# Fitting a minibinder to a Sphingomonas nucleotidyltransferase family protein

A surface that mixes nonpolar side chains, charges and exposed backbone poses a chemical problem: a binder must cover the greasy groups while compensating the polar ones for the water they lose. The site considered here, formed mostly by loops and strands, belonged to a nucleotidyltransferase family protein from an unclassified Sphingomonas.

Target sequence: MRTAPGLTLSHRAALARVAHILGAARSPWWVIAGAAVALHGVPGTMVDDTDVLIDADDFGLVTAVPEVWSLDPGHSDHFRSARYAVAVLADIHVEFMAGLTVRQRGDWVPVVPRSREAVRLAGGTVFIPDRIDLAEMLTLFDRPKDVRRAAQLRGMAGG

Starting minibinder, 86 residues: PTYEEIQKRSLELLIKAFRKRLREGGDDHFFPRDFPPDTSGNGTPVVLRAMRRRESGSPSPRSRRRIQIIRRLLKRLDEFRERRRQ

This is the structural model for those sequences.
């Protein structure tokens, strides 16, 4: 069980909403990127949104929510997904993605976590990739903030 | 509030949230090839500036995605307004 000292009350409320929405999910799902970094306890992580990776077959759970709007994913971006939806939950911008891929040297590489850690919050349980898996994912994303966060995650184990 | 009222309110909040994200950018120093010369001259991805310059140039890939989303959300809001007139 992990606490998240770097997340605001609004973020915790948004994560509770996400956990509720995905309570009936039949496949694994994850909070990823910045919010997952904060959930691992990386200090000083400034997070203004929440990114959620889910299975395409569970996307109906997300689109059934009146606050959630399904949108067409963009083309030729650094990131692609088969499904994409957005919401404002508890004043937090939340993105839901299925079939996420990232462009690497001209190829589209699937973003598929190989691990899953449960994080128990007051309002429910969310899931994140383990620390090393998340660091590898952020390295794959390769934005300057992702590279910094990957380094921070790798440095945490200090022991 | 009804299901439709929640949908409309959430759409208004989303449009506001996406406009805020465009104004603030938060973008790293992305490469000029994602910002044609007329969009990269300011160094900041700002919603209003990007929207005003779309006829004369292209914003960053991230700004373009956000602008497209805002346009689609505005279209959905107009559809809600049309339905209320039925």
């Amino acid at each position: 069980m992990r606490t998240a000292p770097g997340l605001t009350l609004s973020h915790r409320a948004a994560l509770a909403r996400v956990a509720h929405i995905l309570g009936a999910a039949r496949s694994p799902w994850w909070v990823i990127a910045g919010a997952a970094v904060a959930l691992h306890g990386v200090p000083g992580t400034m997070v203004d949104d929440t990114d959620v990776l889910i299975d395409a077959d569970d996307f109906g759970l997300v689109t059934a929510v009146p606050e959630v709007w399904s949108l067409d994913p963009g083309h030729s971006d650094h990131f692609r997904s088969a499904r994409y939806a957005v919401a404002v939950l508890a004043d937090i911008h939340v993105e839901f993605m299925a079939g996420l891929t990232v462009r690497q040297r001209g190829d589209w590489v699937p973003v598929v976590p190989r691990s899953r850690e449960a994080v128990r919050l007051a309002g429910g349980t969310v899931f994140i990739p383990d620390r090393i898996d998340l660091a590898e994912m952020l390295t794959l994303f390769d934005r300057p903030k992702d590279v910094r966060r990957a380094a921070q995650l790798r440095g945490m184990a200090g022991g | 509030p009804t299901y439709e009222e929640i949908q409309k309110r959430s759409l208004e909040l989303l449009i506001k949230a996406f406009r805020k994200r465009l104004r603030e950018g938060g973008d790293d120093h992305f490469f000029p090839r994602d910002f044609p010369p007329d969009t990269s001259g300011n160094g900041t991805p700002v919603v209003l500036r990007a929207m005003r310059r779309r006829e004369s140039g292209s914003p960053s890939p991230r700004s373009r995605r956000r602008i497209q989303i805002i346009r689609r959300l505005l279209k959905r809001l107009d559809e809600f307004r049309e339905r209320r007139r039925q």

Nothing was measured experimentally, and all structures and binding effects were computational predictions. Each round altered the parent sequence, meaning the best design up to that point. Residues belong to the binder unless identified as the target's.

## Round 1: Trp3 and Trp11

The variant with tryptophan in place of both Tyr3 and Leu11 was predicted to engage the target less strongly than the parent sequence did. In helix 1, Tyr3 had rested on target Pro66 and hydrogen-bonded to the backbone of target Ala64, while Leu11 lay against target Trp69. The variant could not be placed reliably, so crowding by the larger rings remained a conjecture.

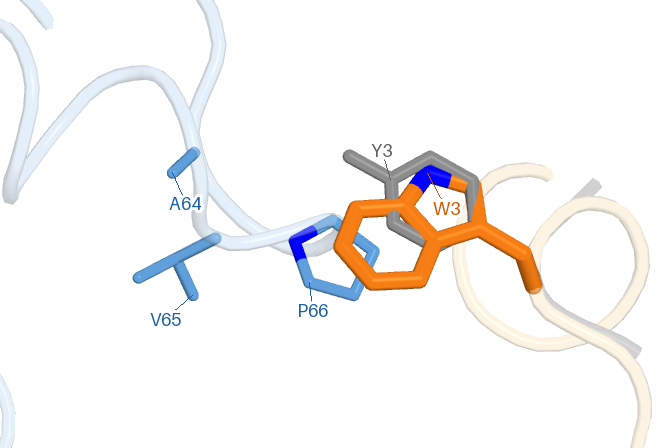
Tryptophan in place of Tyr3 near target Ala64, Val65 and Pro66, with the old side chain gray, the new one orange and target residues blue. In every panel, a dashed line is a polar contact in that particular model; the discussion ignores those that don't recur across predictions.

## Round 2: Gly3, Tyr10 and Val73

Given glycine in place of Tyr3, tyrosine in place of Ser10 and valine in place of Leu73, the variant was expected to fall short of the parent sequence in binding. Ser10, in helix 1, had hydrogen-bonded to the target's Trp69 and Pro66 backbone; Leu73, in helix 3, only grazed target Leu71. No dependable binding arrangement emerged. Lost packing at position 3 or excess bulk at position 10 may have contributed.

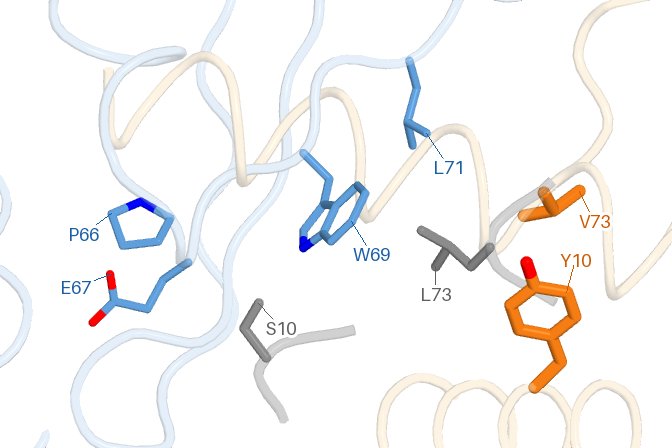
Tyrosine in place of Ser10 and valine in place of Leu73, overlaid on the earlier pose beside target Pro66, Glu67, Trp69 and Leu71.

## Round 3: Leu3, Gln62 and Tyr76

The predicted affinity conferred by leucine in place of Tyr3, glutamine in place of Arg62 and tyrosine in place of Arg76 roughly equaled that of the parent sequence. Leu3 still covered target Pro66, although the hydrogen bond to target Ala64 disappeared. In helix 3, Tyr76 preserved contact with target Trp69, and Gln62 merely brushed target Ser76. Retained packing and new contacts from Ser10 and Phe31 may have offset the loss. The replacements were not kept.

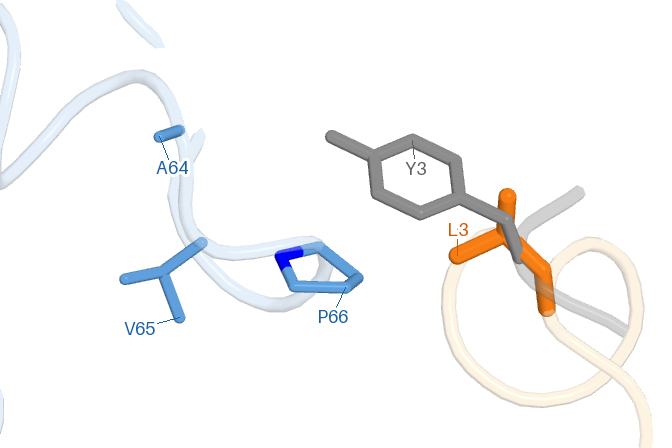
Leucine in place of Tyr3 beside target Ala64, Val65 and Pro66.

## Round 4: Ala18

Consider alanine in place of Phe18. It left predicted binding about the same and was not adopted. The helix 1 ring had lain against target Val86 and His93, whereas alanine made no lasting contact. The binder shifted, Arg21 lost its hydrogen bond to target His93, and Ser10 gained one to the backbone of target Glu67. The ring thus appeared dispensable in this background.

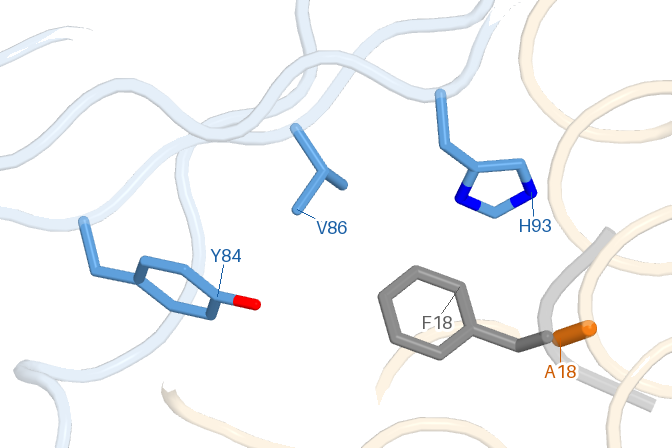
Alanine in place of Phe18 near target Tyr84, Val86 and His93.

## Round 5: Pro6, Val62 and His65

With proline in place of Ile6, valine in place of Arg62 and histidine in place of Arg65, the binder was predicted to engage the target less strongly than the parent sequence did. Ile6 had leaned on target Pro66 and Glu67, while the two helix 3 arginines made little contact. The variant's placement was uncertain. Proline lacks the amide hydrogen used in helical bonding and may have distorted helix 1.

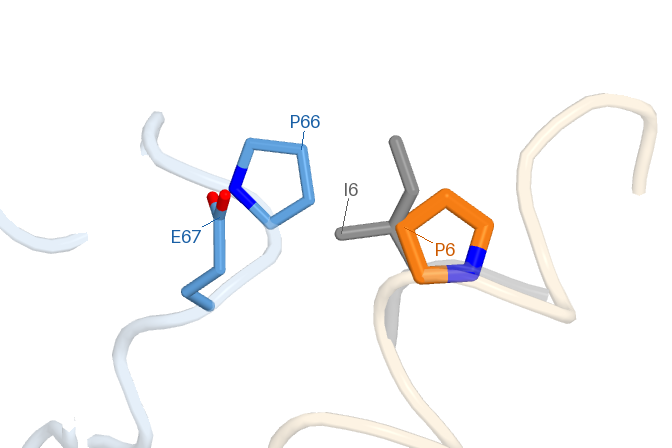
Proline in place of Ile6 beside target Pro66 and Glu67.

## Round 6: Arg6 and Arg7

Given arginine in place of both Ile6 and Gln7, the variant was expected to surpass the parent sequence in binding. Arg6 kept contact with target Pro66 and formed a salt bridge with target Glu67, which isoleucine could only lie against. Arg7 retained glutamine's packing against target Pro66 and Trp69 and added hydrogen bonds to the target backbone at Pro66 and Val68. Tyr3 lost its bond to target Ala64.

Arginine probably suited this loop because its hydrocarbon stem can pack while its charged tip reaches carboxylate and carbonyl oxygens. Both helix 1 replacements were carried forward, their separate contributions unresolved.

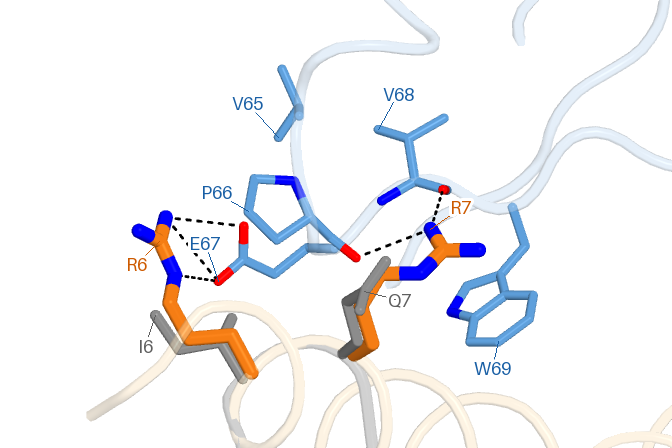
Arginine in place of Ile6 and Gln7 along target Val65 through Trp69.

## Round 7: Phe13 and Val17

The computed affinity conferred by phenylalanine in place of Leu13 and valine in place of Ala17 trailed far behind that of the parent sequence. Both helix 1 positions had faced target Val88, leucine closely and alanine marginally. Enlarging them together may have overfilled the space, but there was no trustworthy model of the complex to confirm this.

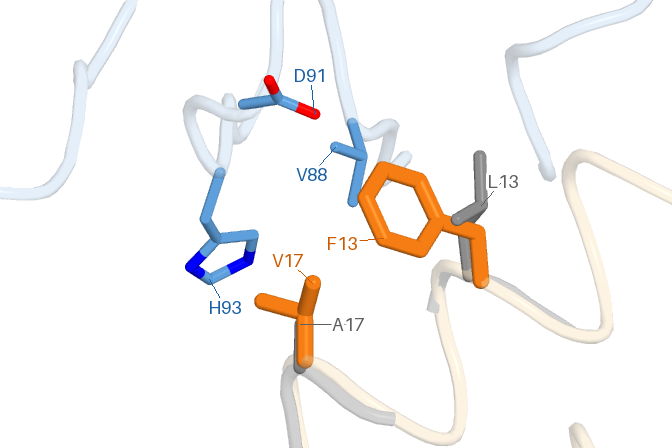
Phenylalanine in place of Leu13 and valine in place of Ala17 near target Val88, Asp91 and His93.

## Round 8: Pro30, Ala32 and His33

Take proline in place of Phe30, alanine in place of Pro32 and histidine in place of Arg33. Together they left modelled binding essentially unchanged. Phe30 had touched a broad patch including target Phe79, Met97 and Phe141, with a backbone hydrogen bond to target Glu95; Pro30 reached only target Phe79 and Arg143. Positions 32 and 33 lost their contacts, including those with target Tyr84 and Pro73, respectively. This binder loop apparently contributed less than its contacts suggested. The parent sequence was retained.

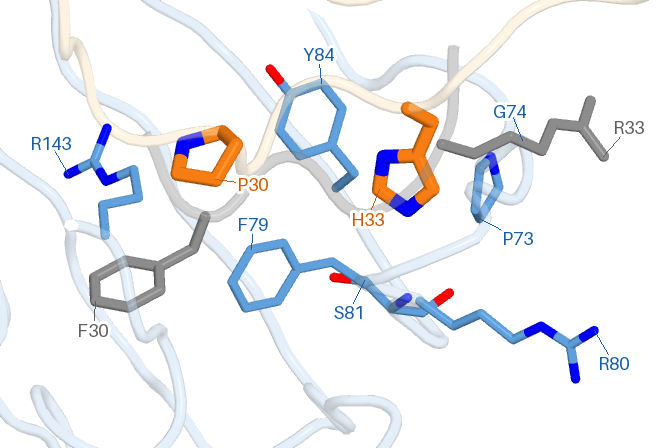
Proline in place of Phe30 and histidine in place of Arg33, with the old binder overlaid on the new pose, near target Pro73, Phe79, Tyr84 and Arg143.

## Round 9: Lys25

The variant with lysine in place of Gly25 was predicted to engage the target far more strongly than the parent sequence did. Neither residue at this helix 1 position touched the target consistently, but the binder shifted. In helix 3, Ile69 settled against target Tyr84 and Leu73 against target Leu71, while Arg62 approached the similarly charged target Lys145. Phe30, Pro32 and Arg33 each gave up a contact.

Direct contact could not explain the gain. Lysine favors helices more than glycine does, so it may have steadied helix 1 and changed how the binder sat. Lys25 was carried forward.

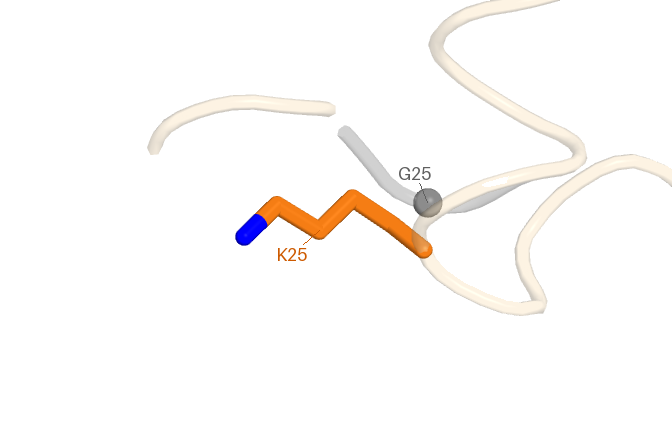
Lysine in place of Gly25, with no target residue near enough to draw.

## Round 10: Gly10, Thr17 and Lys34

Given glycine in place of Ser10, threonine in place of Ala17 and lysine in place of Asp34, the variant was expected to bind better than the parent sequence. Gly10 surrendered serine's hydrogen bond to target Trp69 and most of its contact with target Glu67, against which Arg6 now packed. Where alanine had skimmed target Val88, Thr17 lay against target His93 and hydrogen-bonded to it. Loop position 34 made no persistent contact before or after. The threonine hydroxyl was a plausible but unisolated source of the gain, and all three replacements were kept.

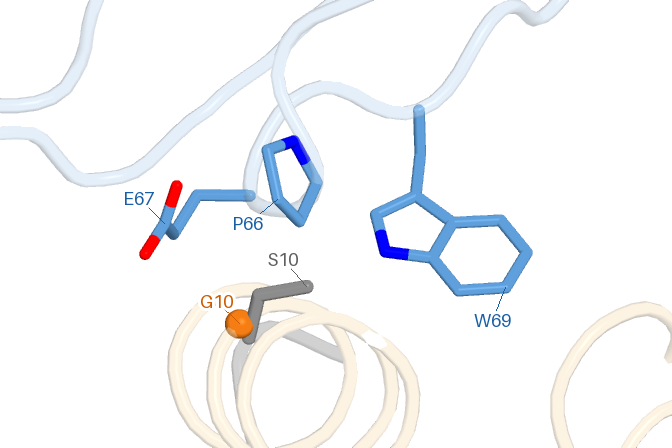
Glycine in place of Ser10 beside target Pro66, Glu67 and Trp69.

## Round 11: Ala47

The predicted affinity conferred by alanine in place of Val47 about matched that of the parent sequence. Neither side chain at this helix 2 position held a contact with the target, consistent with the neutral result. Valine stayed.

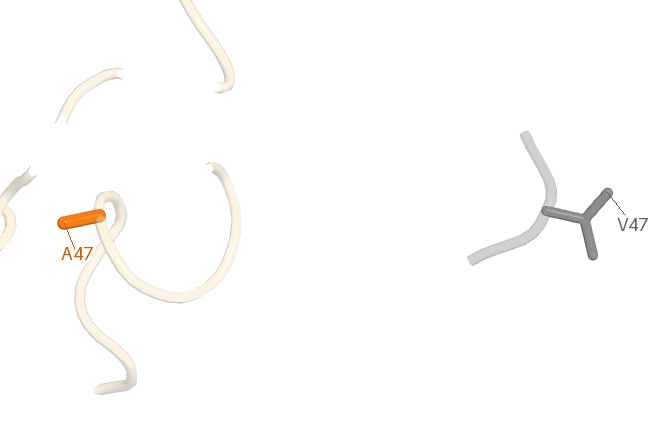
Alanine in place of Val47, with the old binder overlaid on the new pose and no target residue within drawing range.

## Round 12: Ala13, Tyr18 and Ala73

Consider alanine in place of both Leu13 and Leu73, with tyrosine in place of Phe18. The combination hurt predicted binding. Ala13 still met target Val88, and Tyr18 added a hydrogen bond to the existing contact with target His93, but Ala73 no longer reached target Leu71. The binder shifted, separating Arg62 from target Lys145 but breaking Thr17's hydrogen bond to target His93 and Arg21's salt bridge with target Asp48. The losses seemingly outweighed the new bond.

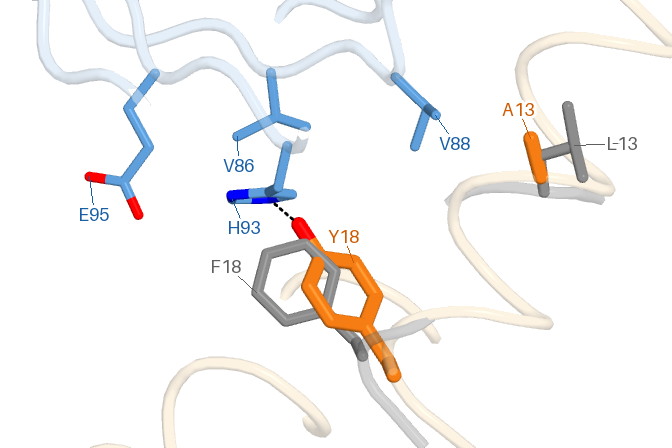
Tyrosine in place of Phe18 and alanine in place of Leu13 near target Val86, Val88, His93 and Glu95.

## Round 13: His38 and Val80

The variant with histidine in place of Asp38 and valine in place of Phe80 was computed to engage the target far less strongly than the parent sequence did. Loop position 38 had no regular target partner in either form. Val80, in helix 3, still touched target Trp69, though presumably over less area than an aromatic ring. Thr17 lost its hydrogen bond to target His93, and Arg62 neared the positive target Arg143. A new salt bridge from Arg21 to target Asp49 apparently did not compensate.

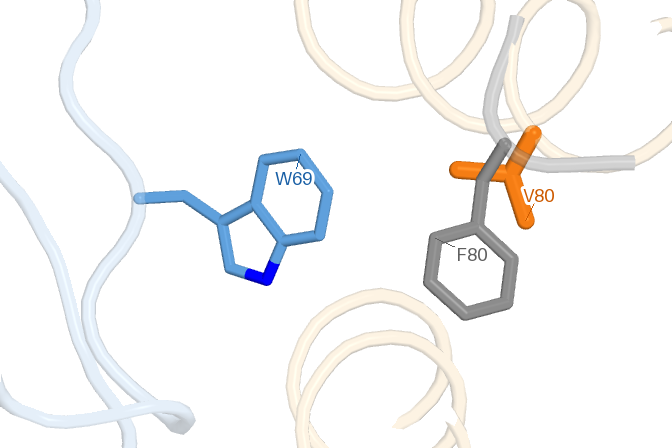
Valine in place of Phe80 beside target Trp69.

## Round 14: Arg13, Ile28 and His38

Given arginine in place of Leu13, isoleucine in place of Asp28 and histidine in place of Asp38, the variant was expected to fall far short of the parent sequence in binding. Arg13 maintained contact with target Val88 but brought a charge to a nonpolar neighbor, and Thr17's hydrogen bond to target His93 vanished. Neither loop position engaged the target before or after, so any effect there was probably indirect.

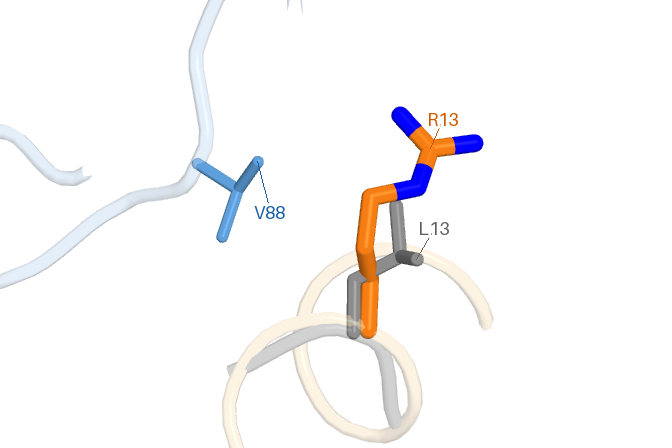
Arginine in place of Leu13 beside target Val88.

## Round 15: Lys13 and Glu72

The modelled affinity conferred by lysine in place of Leu13 and glutamate in place of Arg72 trailed that of the parent sequence. Lys13 remained against target Val88. In helix 3, Arg72 had rested on target Leu71 and hydrogen-bonded to the backbone of target Asp72; glutamate kept the packing, lost the bond and set a negative charge beside that aspartate, suggesting repulsion. Arg65 also lost a salt bridge with target Glu95, while Arg21 gained one with target Asp49.

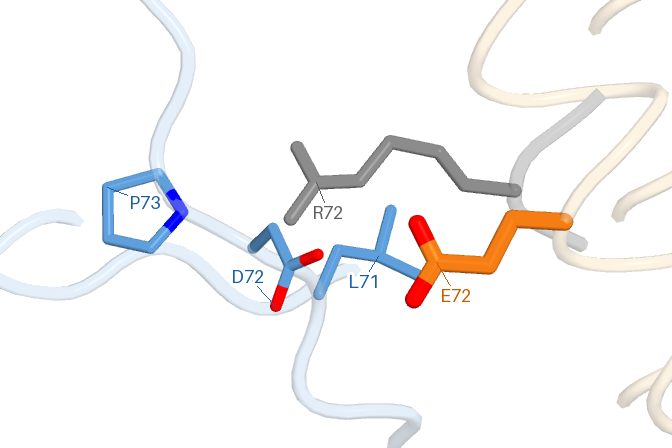
Glutamate in place of Arg72 near target Leu71, Asp72 and Pro73.

## Round 16: Arg13 and His38

Take arginine in place of Leu13 with histidine in place of Asp38. The pair weakened predicted binding. Arg13 stayed against target Val88 and even formed a salt bridge with target Asp91, while position 38 remained without a stable contact, so the contacts did not explain the decline. It was milder than in round 14, suggesting that Ile28 had done additional harm there.

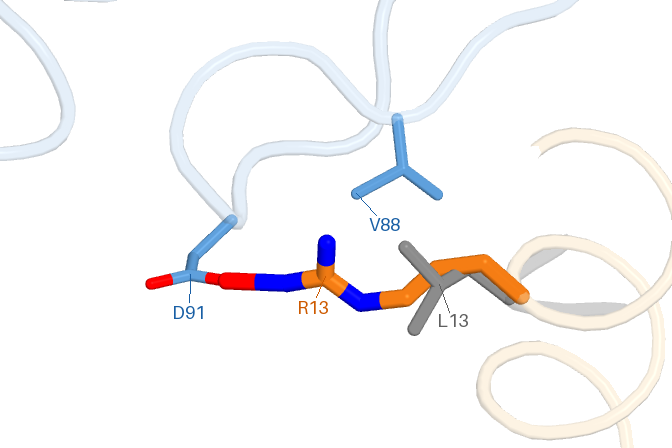
Arginine in place of Leu13 near target Val88 and Asp91.

## The resulting design and the target's preferences

The best design came from round 10 and carried Arg6, Arg7, Gly10, Thr17, Lys25 and Lys34. It was predicted to bind far better than the starting design, with a confidently modelled interface.

Final sequence: PTYEERRKRGLELLIKTFRKRLREKGDDHFFPRKFPPDTSGNGTPVVLRAMRRRESGSPSPRSRRRIQIIRRLLKRLDEFRERRRQ

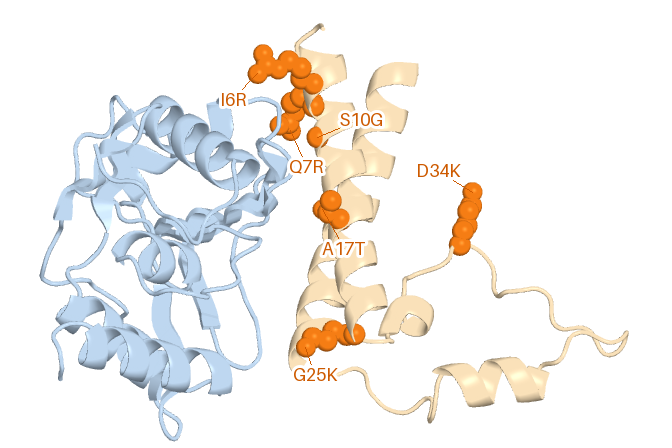
The whole final complex, with the target pale blue, the binder pale orange and side chains that differ from the start as orange spheres.

The predictions favored arginines at positions 6 and 7, where they could pack against target Pro66 and reach target Glu67 and the neighboring backbone. In the favored interface, Leu11, Leu14, Arg76 and Phe80 surrounded target Trp69, Leu13 and Leu14 covered target Val88, and Leu73 met target Leu71. Polar contacts bordered this packing: a small hydroxyl side chain at position 17 for target His93, and arginines at 21, 65 and 72 for the target's Asp48, Glu95 and Asp72 backbone. Lysine rather than glycine at position 25, outside the interface, gave the only gain traceable to a single replacement.

The predictions disfavored proline at position 6, paired tryptophans at 3 and 11, an acid at 72, smaller side chains at 73 or 80, loss of the loop aspartates at 28 and 38, and every tested departure from Leu13. Each of these came with other replacements, so the cautions apply most firmly to the combinations tried.